# Side-chain recognition at the helical surface of a fungal haloperoxidase-family protein

The target is a heme haloperoxidase family profile domain-containing protein from Dothideomycetes, possibly a single domain of it: MKSTVSLLLATAGLAYAQLDIPALLAQAVPALPTDPRFRDYRPPGKNDVRSPCPGLNSLANHGFLNRNGKNITVPQLIVGGAQGINIGPDFMAVVGAAGLLSSPNPAGGSFDLNNLDRHNFPIEHDVSISRQDHYFGNWYDFNQRVWTGTLSYFKGLTRTTTPTASKARYARVQYCETNNPECTYGPRQFLFSSGETGLYVQILSSPLVNSAPISYVRSLFEKQKLPFDLGWRPSAVPITFATLGEYVVELFAVNPDRAAEGIDVVQDSYAATFVDLVGGASALRNLTNGISDYLDIPGL

The starting design is a 78-residue helical minibinder: MEKILEQVLEIQFYLLINNKKKLPFDPSDEQIKIFFEALKAISKGEKVDLEEVKKKLGKKLFYYFIFLIFFFSILLES

Here is the predicted structure of the unmutated complex.
């Protein structure tokens, strides 16, 4: 039995060293529609903490993550993300690592959701469709003025479309570059901005649909509530790096102003678009230098 | 930091070799080998023909590959 060893290692801060990945992945499946957590919404209490991400906040508000928003681990994120919204373990492992790196003690094996408020590191970013840029003040809480602007792009629609979701996203870039003297916008912010749009669209519909009811979008962003009572169910298709990557390329490709966005992309191919962005980014060069220490995988 | 990133890569590897329908595609053993060989080449600073990698991996696994690299690069900048 691994439970006693895991407990000892957790108390010593070594929880990652003893992770049973096959067992973890077996638990990382969508919860059944009868799971009471889907309807058990509770807004955060006075001492609870939340993140800039409405998706993570909704998981905590429904109990798929710790409701107090504290002591979140990578295994908890993987299981909670799969159970609540069918986000794949591939993505949630990276989110969990980002959370640990944002925490005061990354080696401690857990983080609090508000550790993700840290501006530009590693996940939080300017040009959010629901949070204002850091320069203007509180950058991590829902901002009604920003959100009213975002919703205006969906006026008269009952569902998002790829062009309207793309325009709503890009409006935040234009606002940042025009009005924010400290605007931070490059390939990193492009990825997170486009990824946020891809995520909410896929969470609130599916990777096979990419069109979310506006009522679901409002529930997620305004209340940080899974819109289960409105008819929403977790996507039957897991949301992964593959499904997000494909949709992010489409979101960029349909933007008629993408050339003015200033991200160096090739117009004729989705793959070439990501190659030019990734190959030119300082972040990719740092990744290749660091990854050599981790790529000693047996049989490869 | 290195232990955290190693666990993330192990999770990716286990997911790819034993996806049990947790991915919307089912990569072959050869595709998984090419995936990690390309990652290794990039990590050594070798020039990789990404169009050729895309052809060999297929579209869905290639988007997985590119997004993983991009998110990982953000973590390493930290």
């Amino acid at each position: 039995m691994k439970s006693t060893v895991s407990l000892l290692l957790a108390t010593a801060g070594l929880a990652y060293a003893q992770l049973d990945i096959p067992a973890l992945l077996a638990q990382a499946v969508p919860a059944l529609p009868t799971d009471p957590r889907f309807r058990d919404y509770r807004p955060p209490g006075k001492n609870d903490v939340r993140s800039p991400c409405p998706g993570l906040n909704s998981l905590a508000n429904h109990g798929f993550l710790n409701r107090n928003g504290k002591n979140i681990t990578v295994p908890q994120l993987i299981v909670g993300g799969a159970q609540g919204i069918n986000i794949g373990p591939d993505f949630m492992a990276v989110v969990g690592a980002a959370g640990l790196l944002s925490s005061p003690n990354p080696a401690g094996g857990s983080f609090d959701l508000n550790n993700l408020d840290r501006h530009n590191f590693p996940i939080e970013h300017d040009v959010s469709i629901s949070r204002q840029d850091h320069y203007f003040g509180n950058w991590y809480d829902f901002n009604q003025r920003v959100w009213t602007g975002t919703l205006s792009y969906f006026k008269g629609l009952t569902r998002t479309t790829t062009p309207t979701a793309s325009k709503a996203r890009y409006a935040r870039v234009q606002y940042c570059e025009t009005n924010n003297p400290e605007c931070t916008y490059g390939p990193r912010q492009f990825l997170f901005s486009s990824g946020e749009t891809g995520l909410y669209v896929q969470i609130l519909s599916s990777p096979l649909v990419n069109s979310a009811p506006i009522s679901y979008v409002r529930s997620l962003f305004e209340k940080q509530k899974l819109p289960f009572d409105l008819g929403w169910r977790p996507s039957a298709v897991p949301i992964t790096f593959a499904t997000l990557g494909e949709y992010v390329v489409e979101l960029f490709a349909v933007n008629p102003d993408r050339a003015a966005e200033g991200i160096d992309v090739v117009q004729d191919s989705y793959a070439a678009t990501f190659v030019d962005l990734v190959g030119g980014a300082s972040a990719l060069r740092n990744l290749t230098n660091g990854i050599s220490d981790y790529l000693d995988i047996p049989g490869l | 930091m290195e232990k955290i990133l190693e666990q993330v890569l192990e999770i990716q590897f286990y997911l790819l070799i034993n996806n049990k329908k947790k991915l919307p595609f089912d990569p072959s053993d050869e595709q998984i080998k090419i995936f990690f060989e390309a990652l290794k080449a990039i990590s050594k600073g070798e020039k990789v023909d990404l169009e050729e990698v895309k052809k060999k991996l297929g579209k869905k696994l290639f988007y997985y590959f590119i997004f993983l690299i991009f998110f990982f690069s953000i973590l390493l900048e930290s």

The site is largely helical and nonpolar. The binder's first helix runs past target Ile21, Leu25, Pro89, Asp90 and Ala93, while its fourth lies against target Leu191, Phe192, Phe241 and Ala242. Target loops around Phe121 and Thr240 border this surface, and Asp90, Arg188 and Glu246 supply charged groups.

All structures and outcomes here are computed predictions, untested by experiment.

## 1. P24I and K44R

Swap in P24I and K44R, and the design is predicted to be a weaker binder than the starting one. Binder Pro24, in a loop, rests against target Thr240. Isoleucine instead meets target Val237, Pro238 and Thr243 as the binder repositions. Neither lysine nor arginine at binder position 44, in the second helix, holds a lasting contact.

The new contacts do not explain the loss. Proline's ring restrains the backbone, so it may help shape this loop, but the two edits cannot be separated. Neither is kept.

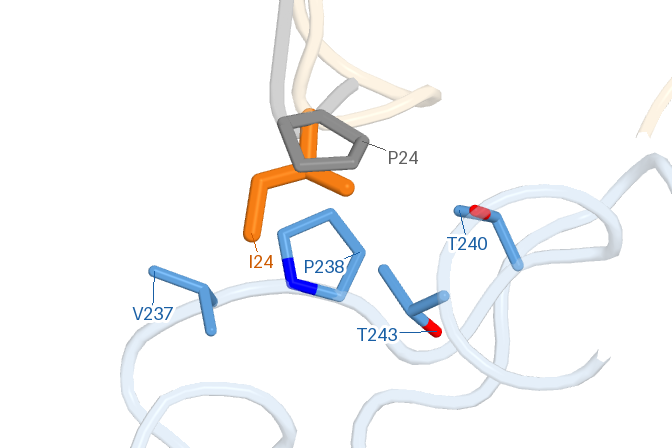
P24I beside target Val237, Pro238, Thr240 and Thr243, with the old side chain in gray, the new one in orange and target residues in blue. Dashes in these pictures mark polar contacts in a single prediction; the discussion ignores those that don't recur across predictions.

## 2. K33R, F36L and S78G

The predicted outcome of K33R, F36L and S78G is a loss in engagement of the target. In the binder's second helix, Phe36 touches target Leu300, a contact the smaller leucine does not maintain. Position 33 stays clear of the target with either basic side chain. At the binder's C-terminus, Ser78 lies against target Phe121, which glycine only grazes.

Trimming side chains beside nonpolar partners plausibly buries less surface. The starting design remains the best design so far.

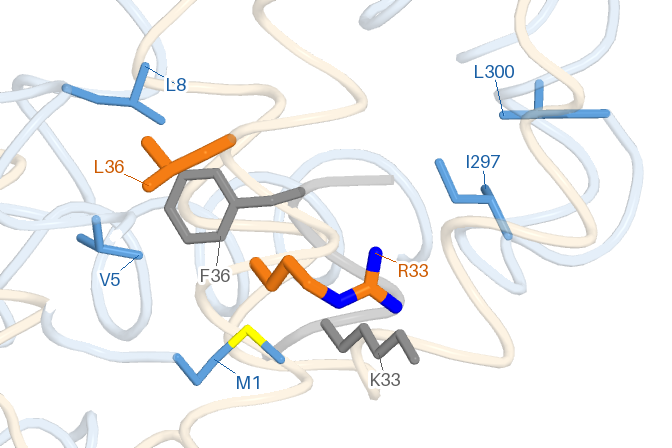
F36L and K33R, with target Met1, Val5, Leu8, Ile297 and Leu300.

## 3. K22I and L68F

The K22I and L68F variant is expected to bind the target about as well as the best design so far. Binder Lys22, at the end of the first helix, touches target Leu25 and hydrogen bonds to its backbone. Isoleucine has no side-chain donor and settles against target Pro89 instead. In the fourth helix, leucine and phenylalanine at binder position 68 both meet target Phe241.

Either the changes matter little or their effects cancel. Neither is carried forward.

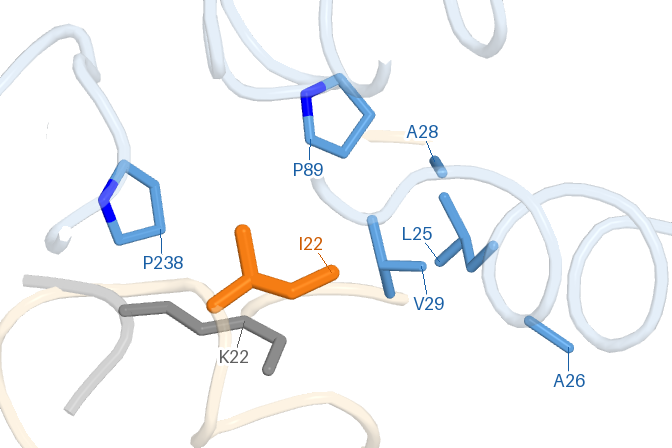
K22I, with target Leu25, Ala26, Ala28, Val29, Pro89 and Pro238.

## 4. L15Y and F70L

For L15Y with F70L, the computed verdict on binding is better. Tyrosine at binder position 15, in the first helix, retains leucine's contacts with target Pro89 and Asp90 and extends to Thr240. An aromatic ring with a polar tip is a reasonable match for this mixed surface. In the fourth helix, binder Phe70 touches target Pro187, Leu191 and Val278, whereas leucine keeps only Leu191.

The binder settles differently, forming a salt bridge from its Lys60 to target Glu246 and losing the hydrogen bond from its Lys22. The gain may come from either edit or from this resettling. Both edits enter the best design so far.

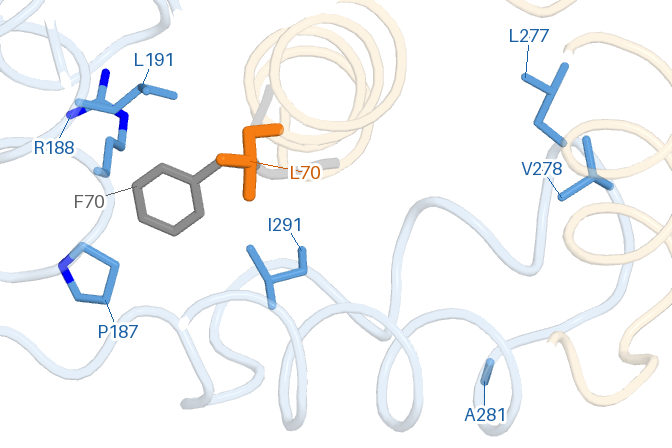
F70L, with nearby target residues including Pro187, Arg188, Leu191 and Val278.

## 5. Y14D, F67M and S78F

Y14D, F67M and S78F, applied together, yield what is predicted to be a tighter binder. Binder Ser78 touches only target Phe121, while phenylalanine also reaches Pro122 and Arg188. Its ring offers a broad face to the aromatic and proline rings and to the arginine side chain.

In the fourth helix, binder Met67 preserves phenylalanine's contacts with target Leu191, Phe241 and Gly245, exchanging Val248 and Val249 for Leu244. A flexible nonpolar chain may adapt well here. In the first helix, binder Tyr14 meets target Ile21 and Pro22, and aspartate meets Ile21 and Leu25, with no obvious chemical advantage. Binder Lys22 also recovers its hydrogen bond. No edit can claim the gain alone, and all three are carried forward.

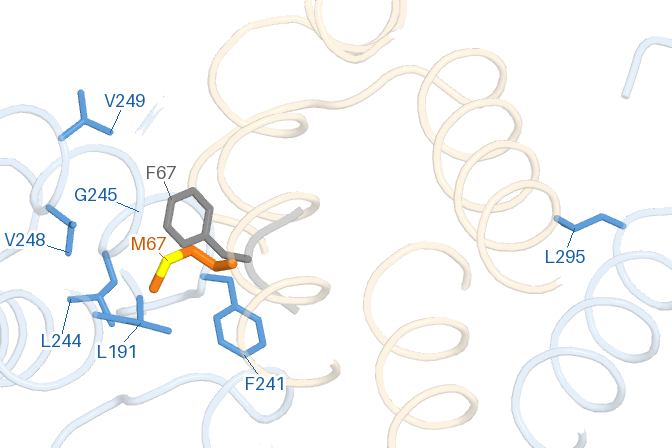
F67M among target residues including Leu191, Phe241, Leu244, Gly245, Val248 and Val249.

## 6. E6N, D14E and Y64T

Swap in E6N, D14E and Y64T, and the modelled binder ends up much weaker. Binder Tyr64, in the fourth helix, spans target Asp90, Phe241 and Ala242, linking separate stretches of the target chain. The short threonine reaches only Ala242. Binder Glu14 keeps target Ile21 but loses Leu25, and Asn6 gives up glutamate's faint contact with target Leu287.

The start of the binder's first helix also loses its hold on target Leu19, Ala97 and Leu100. Removal of the tyrosine ring is a plausible cause, though not an isolated one. The edits are discarded.

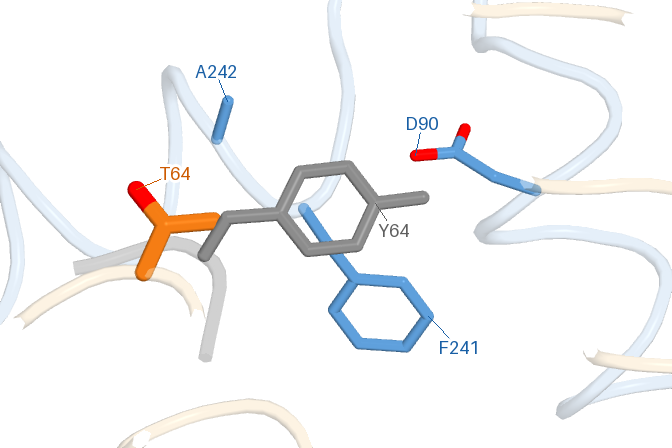
Y64T, with target Asp90, Phe241 and Ala242.

## 7. Y15L, L68I and F78P

The expected outcome of Y15L, L68I and F78P for target engagement is a large loss. Returning binder position 15 to leucine removes its reach to target Thr240. Proline at binder position 78 sustains none of phenylalanine's contacts with target Phe121, Pro122 and Arg188. Binder Ile68 meets target Phe241 more firmly than leucine does, but this does not rescue the design.

The result fits the idea that rings at positions 15 and 78 are useful, without showing which matters more. The best design so far stands.

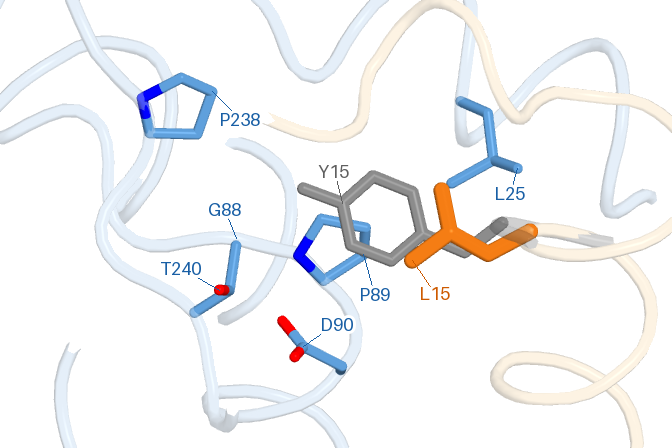
Y15L, with target Leu25, Gly88, Pro89, Asp90, Pro238 and Thr240.

## 8. E6D and L9V

The E6D and L9V variant is predicted to bind the target far worse. Both residues belong to the binder's first helix, where Leu9 lies against target Leu287 and Glu6 brushes it. The variant cannot be placed reliably on the target, so its contacts are unknown.

Each edit shortens a side chain, and aspartate and valine both suit helices less well than the residues they replace. Lost reach or a less stable helix could be responsible. Neither edit is kept.

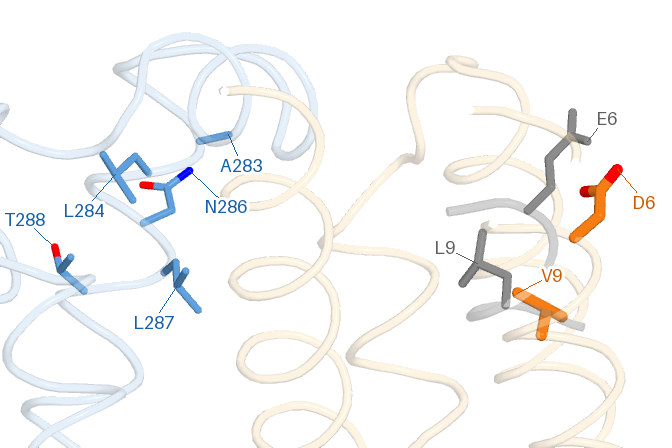
L9V and E6D, with target Ala283, Leu284, Asn286, Leu287 and Thr288.

## 9. K33E, Y64T and L75F

For K33E, Y64T and L75F, the computed verdict on binding is far worse. Again, no dependable bound arrangement emerges. In the best design so far, binder Leu75, late in the fourth helix, fits against target Ala98 and Leu101, while Lys33 only skims target Leu300.

Phenylalanine might crowd the space around position 75, but the variant also reverses a charge and removes the Tyr64 ring, so the blame cannot be assigned. All three edits are dropped.

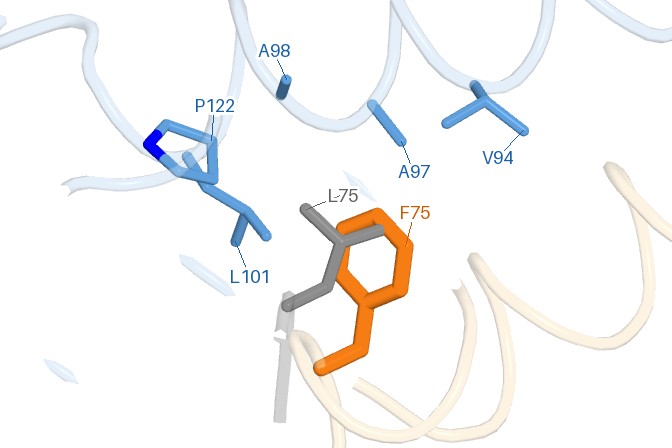
L75F, with target Val94, Ala97, Ala98, Leu101 and Pro122.

## 10. F13R and Y63L

F13R and Y63L, applied to this design, yield a much looser binder in the prediction. Binder Phe13, in the first helix, lies against target Tyr294 and Leu295. Arginine makes no persistent contact there, as might be expected of a charged group offered a largely nonpolar patch. In the fourth helix, binder Leu63 retains tyrosine's contacts with target Gly245 and Glu246 but trades Ala242 for Val249.

The binder stays in place overall, which suggests a local cost from losing one or both rings. The edits are not retained.

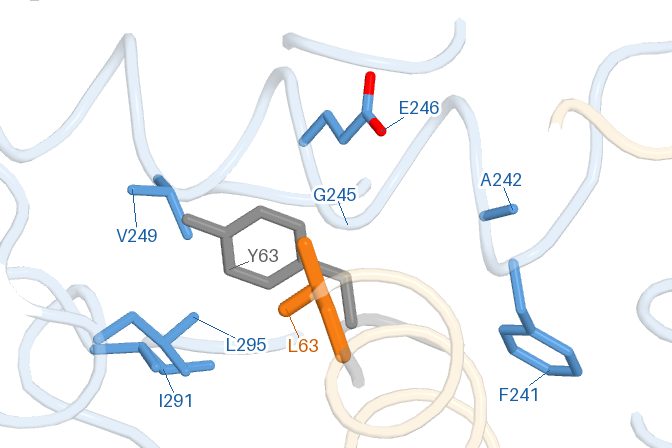
Y63L, with nearby target residues including Ala242, Gly245, Glu246 and Val249.

## 11. K33E and Y64S

Swap in K33E and Y64S, and predicted binding becomes far weaker. Like threonine, serine at binder position 64 touches target Ala242 but loses Asp90 and Phe241. Binder Glu33 lacks even lysine's marginal contact with target Leu300.

As in trial 6, the binder moves and its first helix lets go of target Leu19, Ala97 and Leu100. A hydroxyl on a short side chain appears to be a poor substitute for tyrosine. Both edits are set aside.

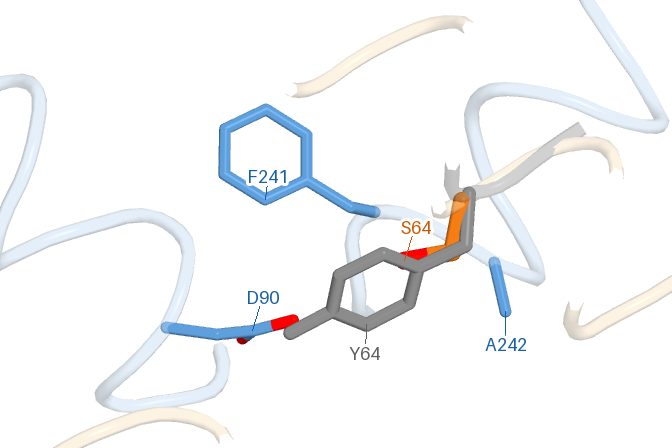
Y64S, with target Asp90, Phe241 and Ala242.

## 12. P24G and Y64S

The modelled outcome of P24G and Y64S is a steep loss of engagement. In the best design so far, binder Pro24 nestles against target Val237, Pro238, Thr240 and Thr243. Glycine holds none of these and probably loosens the loop. Binder Ser64 now reaches target Phe241 and Ala242, but still misses Asp90. Binder Tyr15 also loses target Thr240, and binder Phe71 loses target Phe91.

With different partner edits, shrinking Tyr64 repeatedly accompanies a large predicted loss, which points to its ring as a common factor. Neither edit is kept.

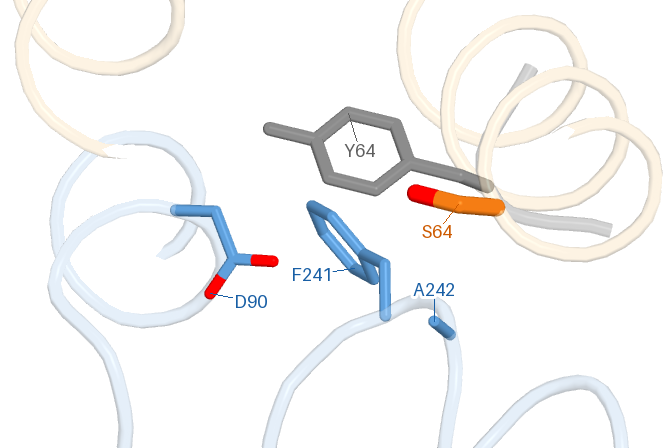
Y64S in this variant, with target Asp90, Phe241 and Ala242.

## 13. L5V and L50E

The L5V and L50E variant is expected to bind the target much worse. Binder Leu50, in the third helix, touches target Ala271, and glutamate does not. In the first helix, binder Leu5 only brushes target Leu287, and valine loses that contact. The binder shifts, and its first helix loses target Leu19, Ile78 and Leu100.

The direct losses seem small for so large an effect. These leucines may also support the binder's own fold, which a charge or a shorter branched side chain could disturb. The best design so far is unchanged.

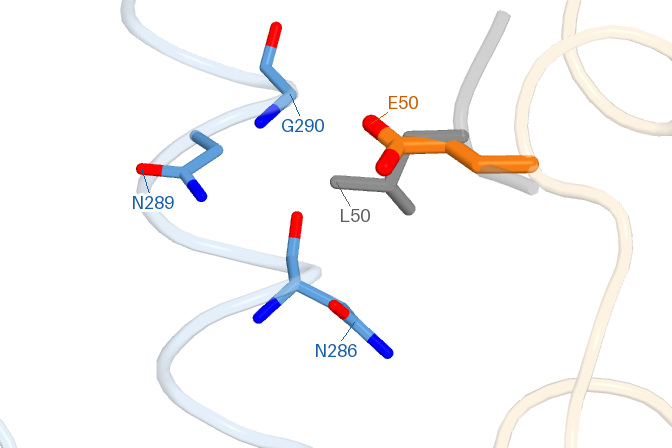
L50E, with the old binder laid onto the new pose, beside target Asn286, Asn289 and Gly290.

## 14. E46N and I74V

For E46N with I74V, the computed verdict on binding is no real difference. Binder position 46, in a loop, has no stable contact with the target as either residue. In the fourth helix, binder Val74 meets target Arg188 and Phe192 just as isoleucine does, suggesting that the extra carbon is dispensable. The edits are not adopted.

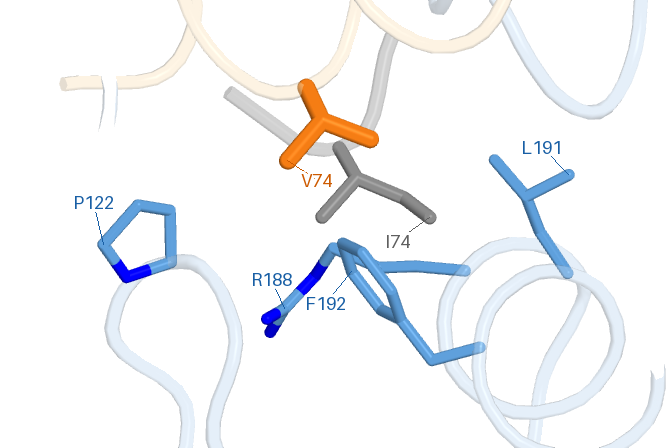
I74V, with target Pro122, Arg188, Leu191 and Phe192.

## What this target wants from a binder

The best design overall comes from trial 5 and carries Y14D, L15Y, F67M, F70L and S78F. It is predicted to bind far better than the start, and its interface is modelled with confidence.

Its sequence is: MEKILEQVLEIQFDYLINNKKKLPFDPSDEQIKIFFEALKAISKGEKVDLEEVKKKLGKKLFYYFIMLILFFSILLEF

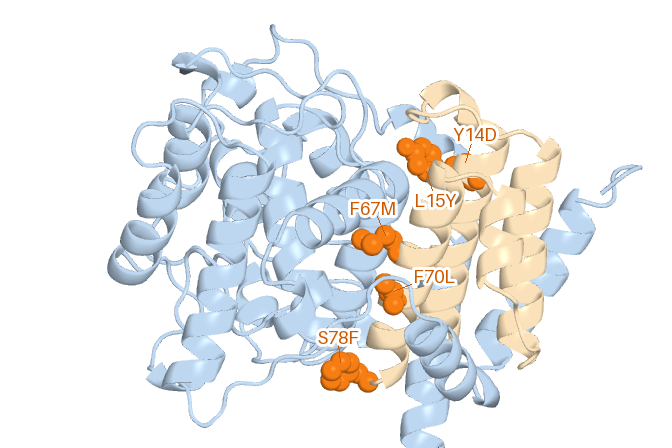
The final complex, with the target in pale blue, the binder in pale orange and side chains that differ from the start as orange spheres.

The predictions favor a binder whose first and fourth helices present long nonpolar and aromatic side chains. The most consistent evidence concerns binder Tyr64, spanning target Asp90, Phe241 and Ala242. Rings are also favored at binder Tyr15, reaching target Thr240, and Phe78, against target Phe121, Pro122 and Arg188. Binder Phe13 belongs with target Tyr294 and Leu295, Tyr63 with target Ala242 to Glu246, and Pro24 with the target loop around Pro238. Every trial combines edits, so these individual preferences are inferences.

Near target Leu191, the favored design uses nonaromatic Met67 and Leu70 beside Phe71, which sits in a nonpolar cluster with target Phe91, Val94, Phe192 and Phe241. Its polar links run from binder Gln12 and Lys22 to the backbone of target Asp90 and Leu25, from the backbone of binder Ser43 to target Arg285, and from binder Lys60 to target Glu246. Apart from Lys22, these polar residues and Phe71 are never edited, so their importance is untested.

Binder positions 22, 46, 68 and 74 appear to tolerate some change. The predictions weigh against small residues at positions 64 and 78, replacing Pro24, shortening Leu5 or Leu9, and placing charges at positions 13 and 50, where nonpolar side chains meet the target.